Client: The target is the small ribosomal subunit protein bS20 from Verrucomicrobiota: MANIRSSEKDIRKTAKRTAANQAVKSRIRTLRKKVLSAIEKGDAAAAAASLSEFSSASDKAAKTKVLHKNTSSRLKSRLALKVGALSKSA
The starting binder is this nanobody, numbered sequentially along its chain: EVQLVESGGGVVQPGGSLRLSCVASRIIVRDRFMAWYRQTPGNQRDWLATITSKGKLLYADSVKGRFTVSRDNAKNTVYLQMNSLRPEDTALYYCRDQDEDYWGQGTLVTVSS

The predicted pose of the binder on its target:
């Protein structure tokens, strides 16, 4: 009886965590696209603001181990380079 | 393995022109941020120009109006047209894939005074 309930609770907890992790990754992909779209439009202010949002989400994902710290650092650095090119060009 | 191979460097007089080519293999230059950099001895590589995924052209102030970046998707090649060259443009020029962070070996441009 208790073991069955504990097992069901464990299944629901795992499913909730999996969905949350997928939502975090999905948001990071969306924020990356937002930054890139701002660059394609030449909107340096929007690109910088979206980069800040992306960096915050990426840092949080690294802290919660949804992304490896090295992956988060690489994504941020590469995206910042692209935004920097727009800023220098503007 | 991914390779970016720059060519077209050489010796030119001030005011001259050169066109650099960057032929890519094992990646496709379409839909990528491709960039040109240059480096003088003892210094960091300086960003010059970027062509974005959708074809927007970005230039550093030092080369704006003199240099033009472009790409030919059929040849999987990125170009840097350099006009009105100056002695300070003497450098080793690199092509870069900014999405996967690959670099070429570079091609030397010498502008003799």
């Amino acid at each position: 009886m208790a073991n069955i309930r504990s097992s069901e609770k464990d299944i629901r907890k795992t499913a909730k965590r999996t969905a949350a992790n997928q939502a975090v990754k999905s948001r990071i992909r969306t924020l990356r696209k937002k930054v890139l779209s701002a660059i394609e439009k030449g909107d340096a202010a929007a690109a910088a603001a979206s980069l800040s949002e992306f960096s915050s989400a990426s840092d949080k994902a690294a802290k919660t181990k949804v992304l490896h710290k090295n992956t988060s650092s690489r994504l941020k650095s590469r995206l910042a380079l692209k935004v920097g090119a727009l800023s220098k060009s503007a | 393995e991914v390779q970016l191979v720059e060519s077209g460097g050489g010796v030119v007089q001030p005011g001259g022109s050169l066109r650099l080519s960057c032929v890519a293999s094992r990646i496709i230059v379409r839909d990528r941020f491709m960039a040109w950099y240059r480096q003088t001895p003892g210094n960091q590589r300086d960003w010059l120009a970027t062509i974005t995924s959708k074809g927007k052209l970005l230039y550093a102030d030092s080369v704006k109006g003199r240099f033009t970046v472009s790409r030919d998707n059929a040849k999987n090649t990125v170009y840097l047209q350099m006009n009105s060259l100056r002695p300070e443009d003497t450098a080793l020029y690199y092509c870069r894939d900014q999405d996967e962070d690959y670099w070429g070996q570079g091609t030397l441009v010498t502008v003799s005074s």
Where do they meet?

Consultant: On a largely helical surface of the target. One stretch offers hydrophobic Leu36 and Ile39, then Glu40, Lys41 and the loop residue Gly42. Another runs from positively charged Arg78 and Lys82 through Ala85 and Leu86 to Ser89. The nanobody uses its three CDR loops, plus framework Trp47 against target Ala85 and Lys88, and framework Lys64 hydrogen-bonded to the backbone of target Ser89. All structures and outcomes here are computed, so real binding may differ.

Client: Take the best design so far as the parent, beginning with that nanobody. Might the Asp101Glu candidate be expected to bind more poorly?

Consultant: Yes, much poorer binding is expected. Asp101, in CDR3, only grazes target Arg78. Glutamate keeps the negative charge and adds a carbon, yet the model can no longer place the binder reliably. So faint a contact does not explain the loss.

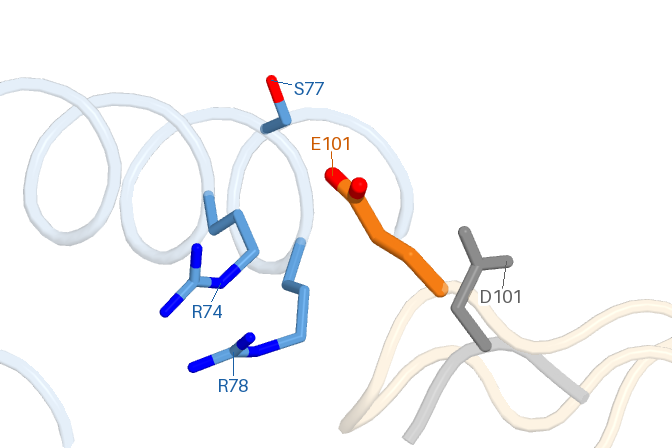
Asp101Glu near target Arg74, Ser77 and Arg78, with the old side chain gray, the new one orange and target residues blue. Dashes in these pictures mark polar contacts in a single prediction; the discussion ignores those that don't recur across predictions.

Client: How would binding shift with Tyr59Leu?

Consultant: It would probably not shift much, and the parent stays. Tyr59, in CDR2, hydrogen-bonds through its backbone to target Ser89, whereas leucine just brushes that residue. Neither the ring nor that bond seems essential.

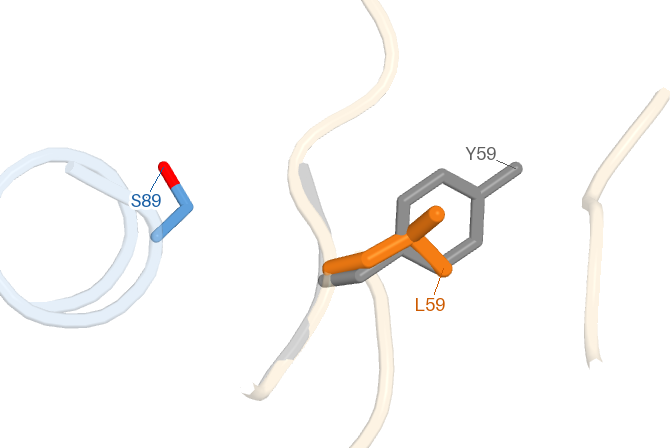
Tyr59Leu beside target Ser89.

Client: Does Phe33Tyr/Tyr59His/Asp99Gly bind less well than the parent?

Consultant: Yes, far less well in the prediction, which finds no dependable pose. Phe33, in CDR1, rests against target Leu36, Ile39 and Lys82, and tyrosine adds a polar hydroxyl to that mostly greasy patch. Glycine removes the charge that CDR3's Asp99 pairs with Lys82. Either could hurt, but their effects cannot be separated from that of His59.

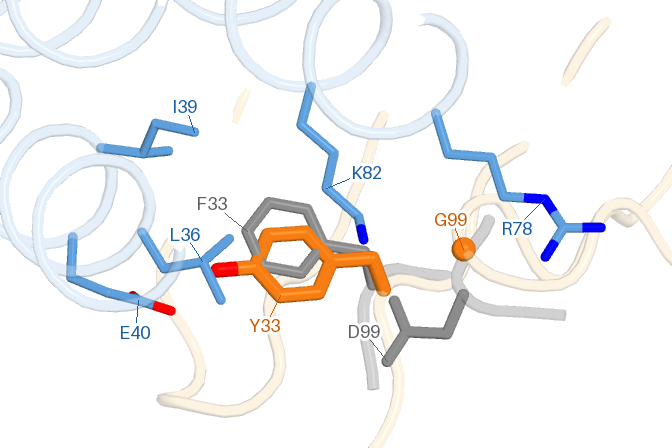
Phe33Tyr and Asp99Gly with target Leu36, Ile39, Glu40, Arg78 and Lys82.

Client: I would like to know how Thr52Ala compares with the parent in affinity.

Consultant: Its predicted affinity falls far short. Thr52, in CDR2, hydrogen-bonds to target Glu40. Alanine has no hydroxyl to offer, and the pose becomes uncertain, which suggests that this bond helps anchor the loop.

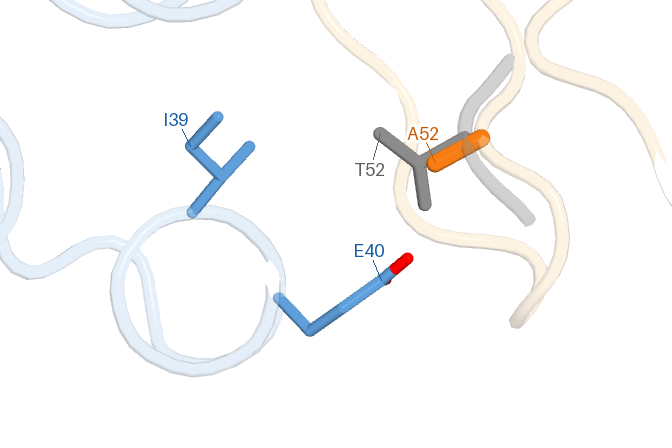
Thr52Ala beside target Ile39 and Glu40.

Client: Is Thr52Leu/Lys54Ser/Glu100Gln harmful or helpful?

Consultant: Very harmful, the model suggests, leaving no clear binding arrangement. Leucine also lacks the hydroxyl. Serine shortens CDR2's Lys54, which lies against target Glu40 and bonds to it through the backbone. Glutamine neutralizes CDR3's Glu100, which is just within reach of target Arg78. The lost hydroxyl is a plausible cause, though it is not isolated here.

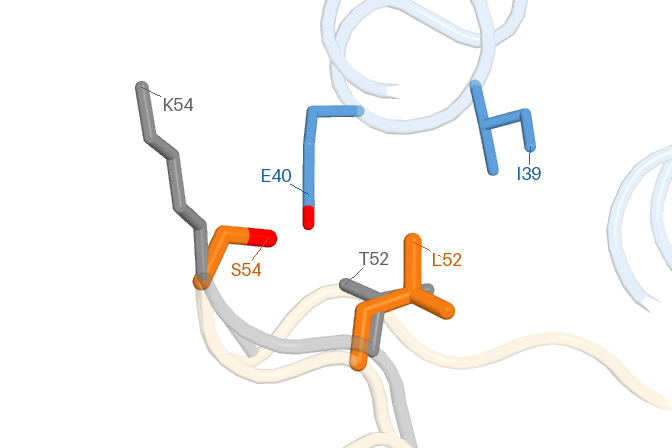
Thr52Leu and Lys54Ser beside target Ile39 and Glu40.

Client: What happens to binding when the binder carries Thr52Ile?

Consultant: It probably deteriorates sharply, and the model cannot settle on a pose. Isoleucine keeps threonine's branched shape, but its side chain cannot hydrogen-bond to target Glu40. Since smaller and larger nonpolar replacements both fare badly, the hydroxyl is probably what matters.

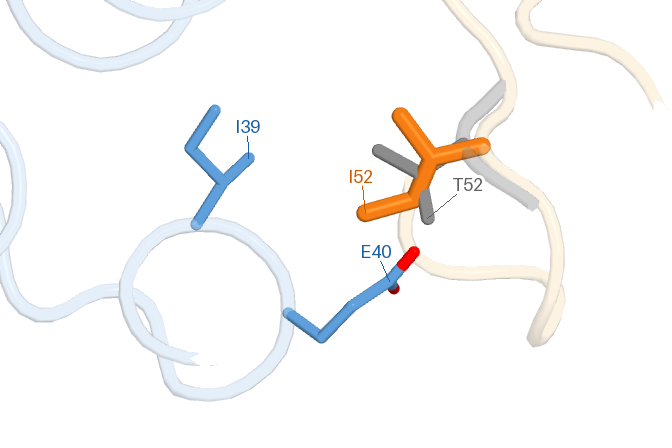
Thr52Ile next to target Ile39 and Glu40.

Client: Might Lys54Thr/Leu58Tyr/Glu100Tyr be expected to bind more poorly?

Consultant: Yes, a steep drop is expected, with no trustworthy pose. Leu58, in CDR2, nestles against target Ala85, Leu86 and Ser89, where a tyrosine ring may fit badly. The candidate also gives up the charges of Lys54 and Glu100, each near an oppositely charged target residue, so the cause is unresolved.

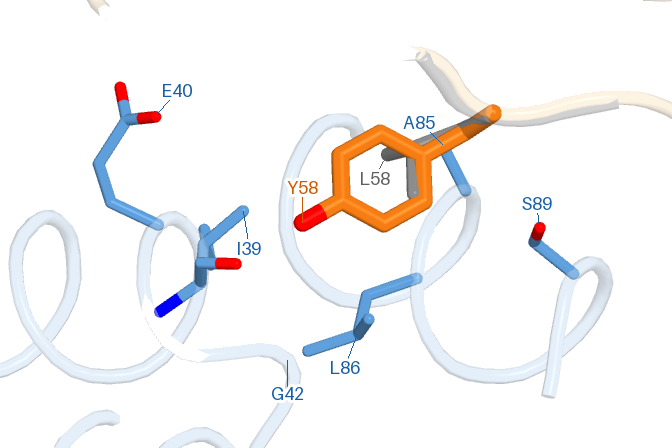
Leu58Tyr with target Ala85, Leu86 and Ser89.

Client: How would binding shift if the binder took on Ser53His?

Consultant: It would likely weaken greatly. Ser53, in CDR2, bonds to target Glu40 through its backbone, which histidine could in principle do too. Yet the binder loses its defined position. Perhaps the flat ring disturbs the loop, though the contacts do not establish that.

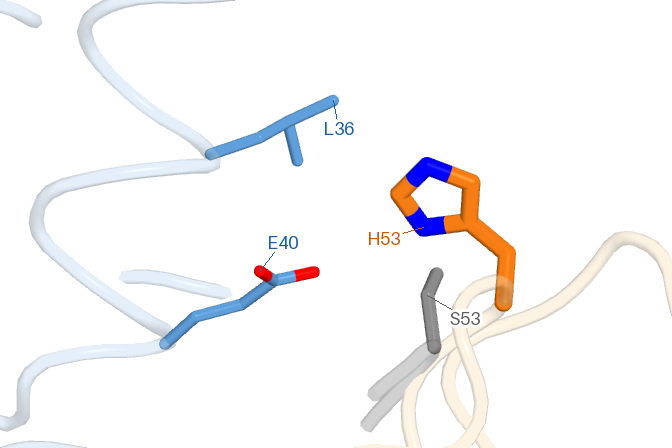
Ser53His near target Leu36 and Glu40.

Client: Does Ser53His/Leu58Tyr/Tyr59Gln bind less well than the parent?

Consultant: Yes, it is predicted to bind far less well, without a reliable pose. His53 is damaging by itself, so this says little about tyrosine against target Ala85 and Leu86, or glutamine beside Ser89, except that they do not rescue it.

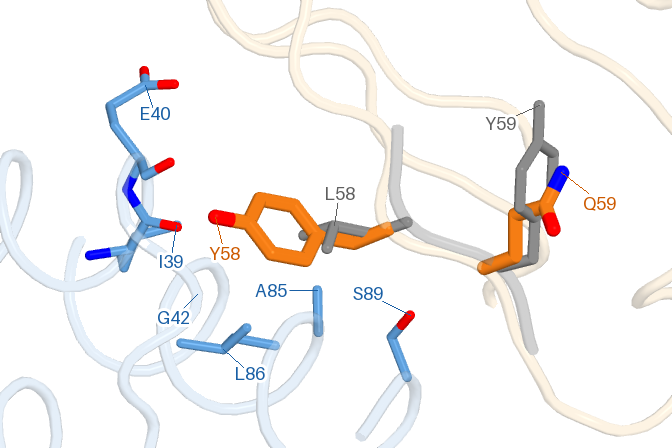
Leu58Tyr and Tyr59Gln with target Ala85, Leu86 and Ser89.

Client: How does Phe33Tyr/Lys54Asn/Glu100Arg compare with the parent in affinity?

Consultant: It falls well short in the model, and its placement is uncertain. Tyr33 brings a hydroxyl toward target Leu36 and Ile39, Asn54 removes a positive charge beside Glu40, and Arg100 could repel Arg78. Any of them might contribute.

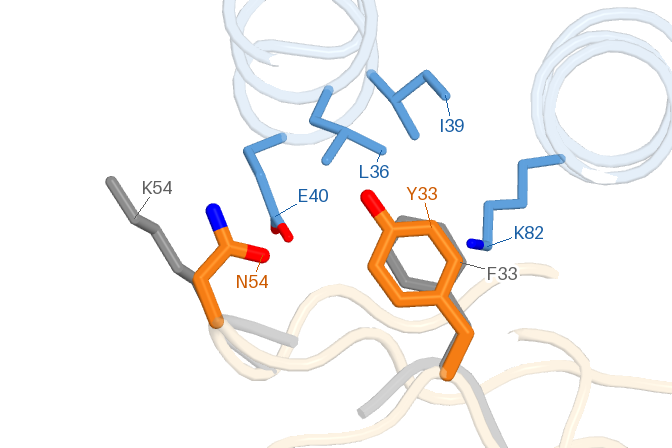
Phe33Tyr and Lys54Asn with target Leu36, Ile39, Glu40 and Lys82.

Client: Is Asp99Asn harmful or helpful?

Consultant: Strongly harmful, by prediction. Asp99 forms a salt bridge with target Lys82. Asparagine is almost the same size and shape but neutral, and with it no convincing pose emerges. That points to the charge itself as important.

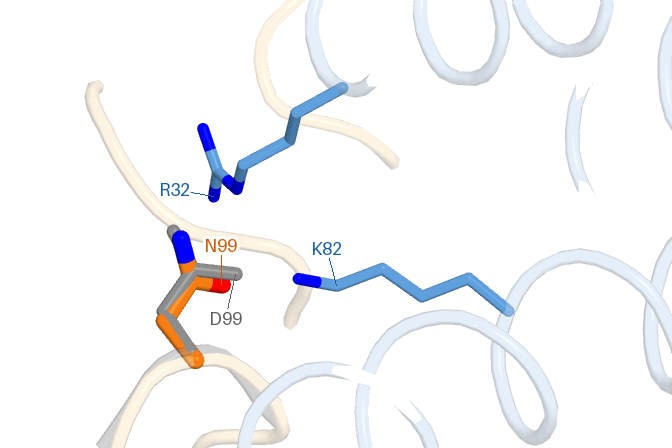
Asp99Asn near target Arg32 and Lys82.

Client: What happens to binding with Ser53Tyr?

Consultant: It probably deteriorates badly. The parent's backbone bond to target Glu40 gives way to an unresolved interface. As with histidine, an aromatic ring seems poorly suited to this part of the loop.

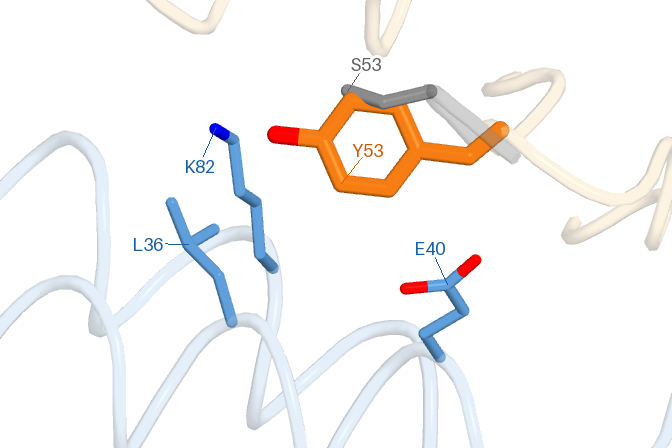
Ser53Tyr near target Leu36, Glu40 and Lys82.

Client: Might Phe33Ile be expected to bind more poorly?

Consultant: Yes, much poorer binding is expected, with no settled pose. Isoleucine is hydrophobic too, but smaller and branched. Covering target Leu36, Ile39 and Lys82 seems to take phenylalanine's broad, flat shape as well as its greasiness.

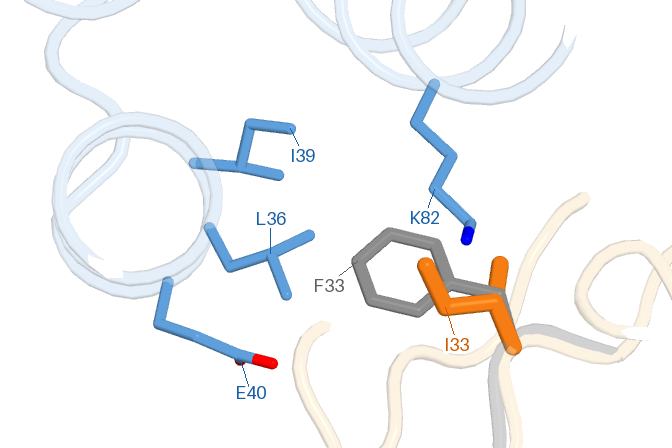
Phe33Ile with target Leu36, Ile39, Glu40 and Lys82.

Client: How would binding shift with Phe33Met/Thr52Phe/Leu58Val?

Consultant: It would likely weaken a great deal, and the model cannot place the binder with confidence. Methionine replaces the ring over target Leu36 and Ile39, phenylalanine removes the hydroxyl serving Glu40, and valine has less reach toward Ala85 and Leu86. This fits the single changes at 33 and 52, but leaves valine's own effect unknown.

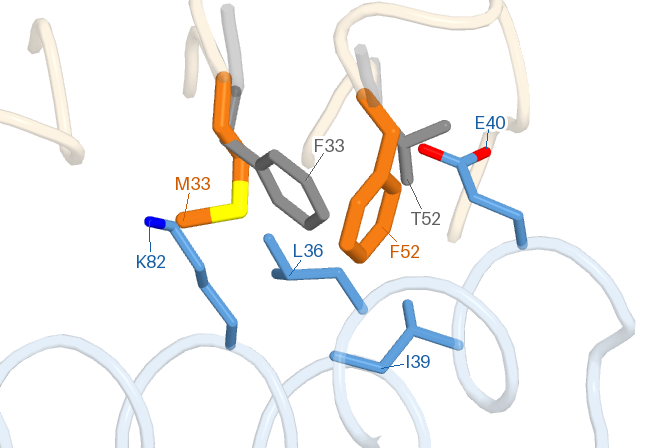
Phe33Met and Thr52Phe with target Leu36, Ile39, Glu40 and Lys82.

Client: Does Lys56Arg bind less well than the parent?

Consultant: No, it is predicted to bind better, and it becomes the new parent. Lys56, in CDR2, lies against target Glu40 and Gly42. Arginine keeps those contacts and adds hydrogen bonds to the backbone of Ile39, Glu40 and Lys41. Backbone carbonyls are exposed where a helix ends, and arginine's broad guanidinium group can donate to several at once, which probably explains the gain.

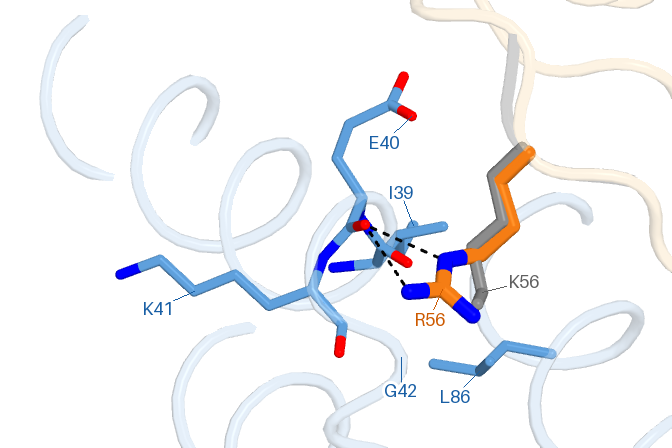
Lys56Arg with target Ile39, Glu40, Lys41 and Gly42.

Client: I would like to know how Lys54Ser/Arg56Ala/Glu100Arg compares with this parent.

Consultant: Its expected affinity is far lower, and no firm pose remains. Alanine cannot make Arg56's bonds to the target backbone, Ser54 gives up the long, positive side chain beside Glu40, and Arg100 puts like charge near Arg78. Their separate costs are unknown.

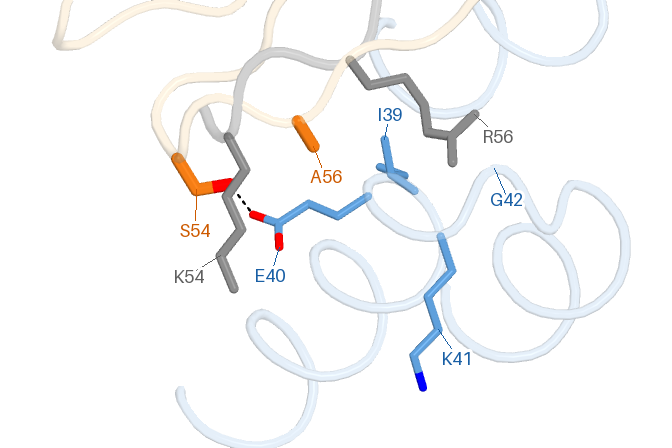
Arg56Ala and Lys54Ser with target Ile39, Glu40, Lys41 and Gly42.

Client: Is Ser53Arg/Arg56Ala/Asp99Asn harmful or helpful?

Consultant: Very harmful, according to the model, which finds no secure placement. In this parent, Asp99 has a backbone bond to target Arg78 as well as its salt bridge to Lys82. Neutralizing it is costly alone in the starting design, and here Arg56's bonds go too. Whatever arginine at 53 does near Glu40, it does not compensate.

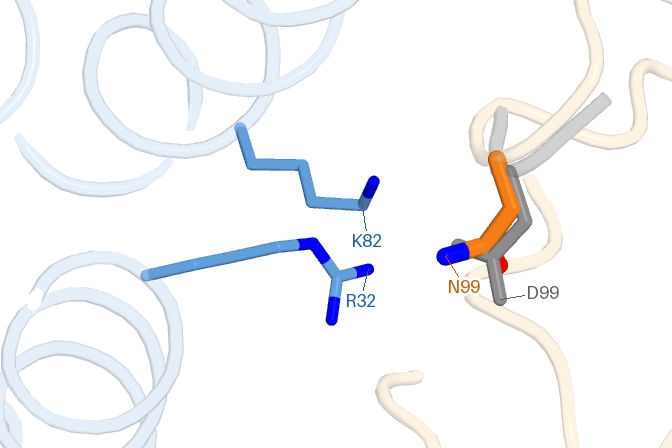
Asp99Asn shown with target Arg32 and Lys82.

Client: What happens to binding when the binder carries Ile28Ala/Ser53Ile/Gln98Leu?

Consultant: It probably improves, and this candidate replaces the parent. Position 28, in CDR1, makes no lasting target contact before or after. Ile53 keeps the backbone bond to target Glu40, so that position can take something larger than serine, and neighboring Thr52 now also presses against Glu40. In CDR3, Gln98 touches target Leu81, whereas Leu98 lies against Lys82, plausibly along its hydrocarbon stem. No one change can be given the credit.

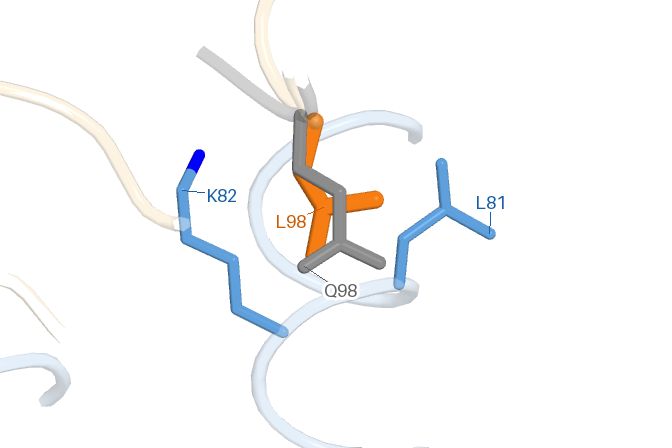
Gln98Leu beside target Leu81 and Lys82.

Client: Which design comes out best overall?

Consultant: That last candidate, which carries Ile28Ala/Ser53Ile/Lys56Arg/Gln98Leu relative to the start: EVQLVESGGGVVQPGGSLRLSCVASRIAVRDRFMAWYRQTPGNQRDWLATITIKGRLLYADSVKGRFTVSRDNAKNTVYLQMNSLRPEDTALYYCRDLDEDYWGQGTLVTVSS
It is predicted to bind far better than the starting nanobody, with a confidently modelled interface in which binder Asp101 now forms a salt bridge with target Arg78.

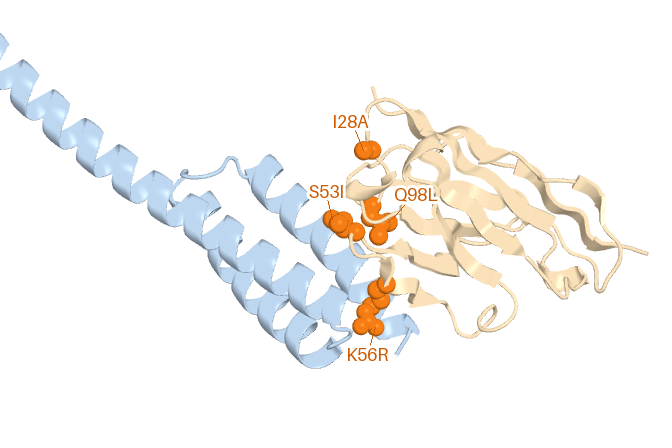
The final complex, with the target pale blue, the binder pale orange and the side chains that differ from the start as orange spheres.

Client: So what does this target want from a binder?

Consultant: The predictions favor a CDR2 that grips the helix end around target Glu40: a hydroxyl from Thr52, backbone bonds from positions 53 and 54, and arginine at 56 to reach the target backbone. They favor phenylalanine at 33 over the hydrophobic patch of Leu36 and Ile39, and aspartates at 99 and 101 facing positive Lys82 and Arg78.

Isoleucine at 53 and leucine at 98 suit the best design, though their individual value is unknown. Lys54, Leu58 and Glu100 are sensible to keep, but the evidence comes only from combined changes. Framework Trp47 and Lys64 hold their contacts and are untested, while position 59 tolerates leucine.

The predictions argue against nonpolar side chains at 52, aromatic rings at 53, isoleucine at 33, a neutral residue at 99 and even the slightly longer glutamate at 101.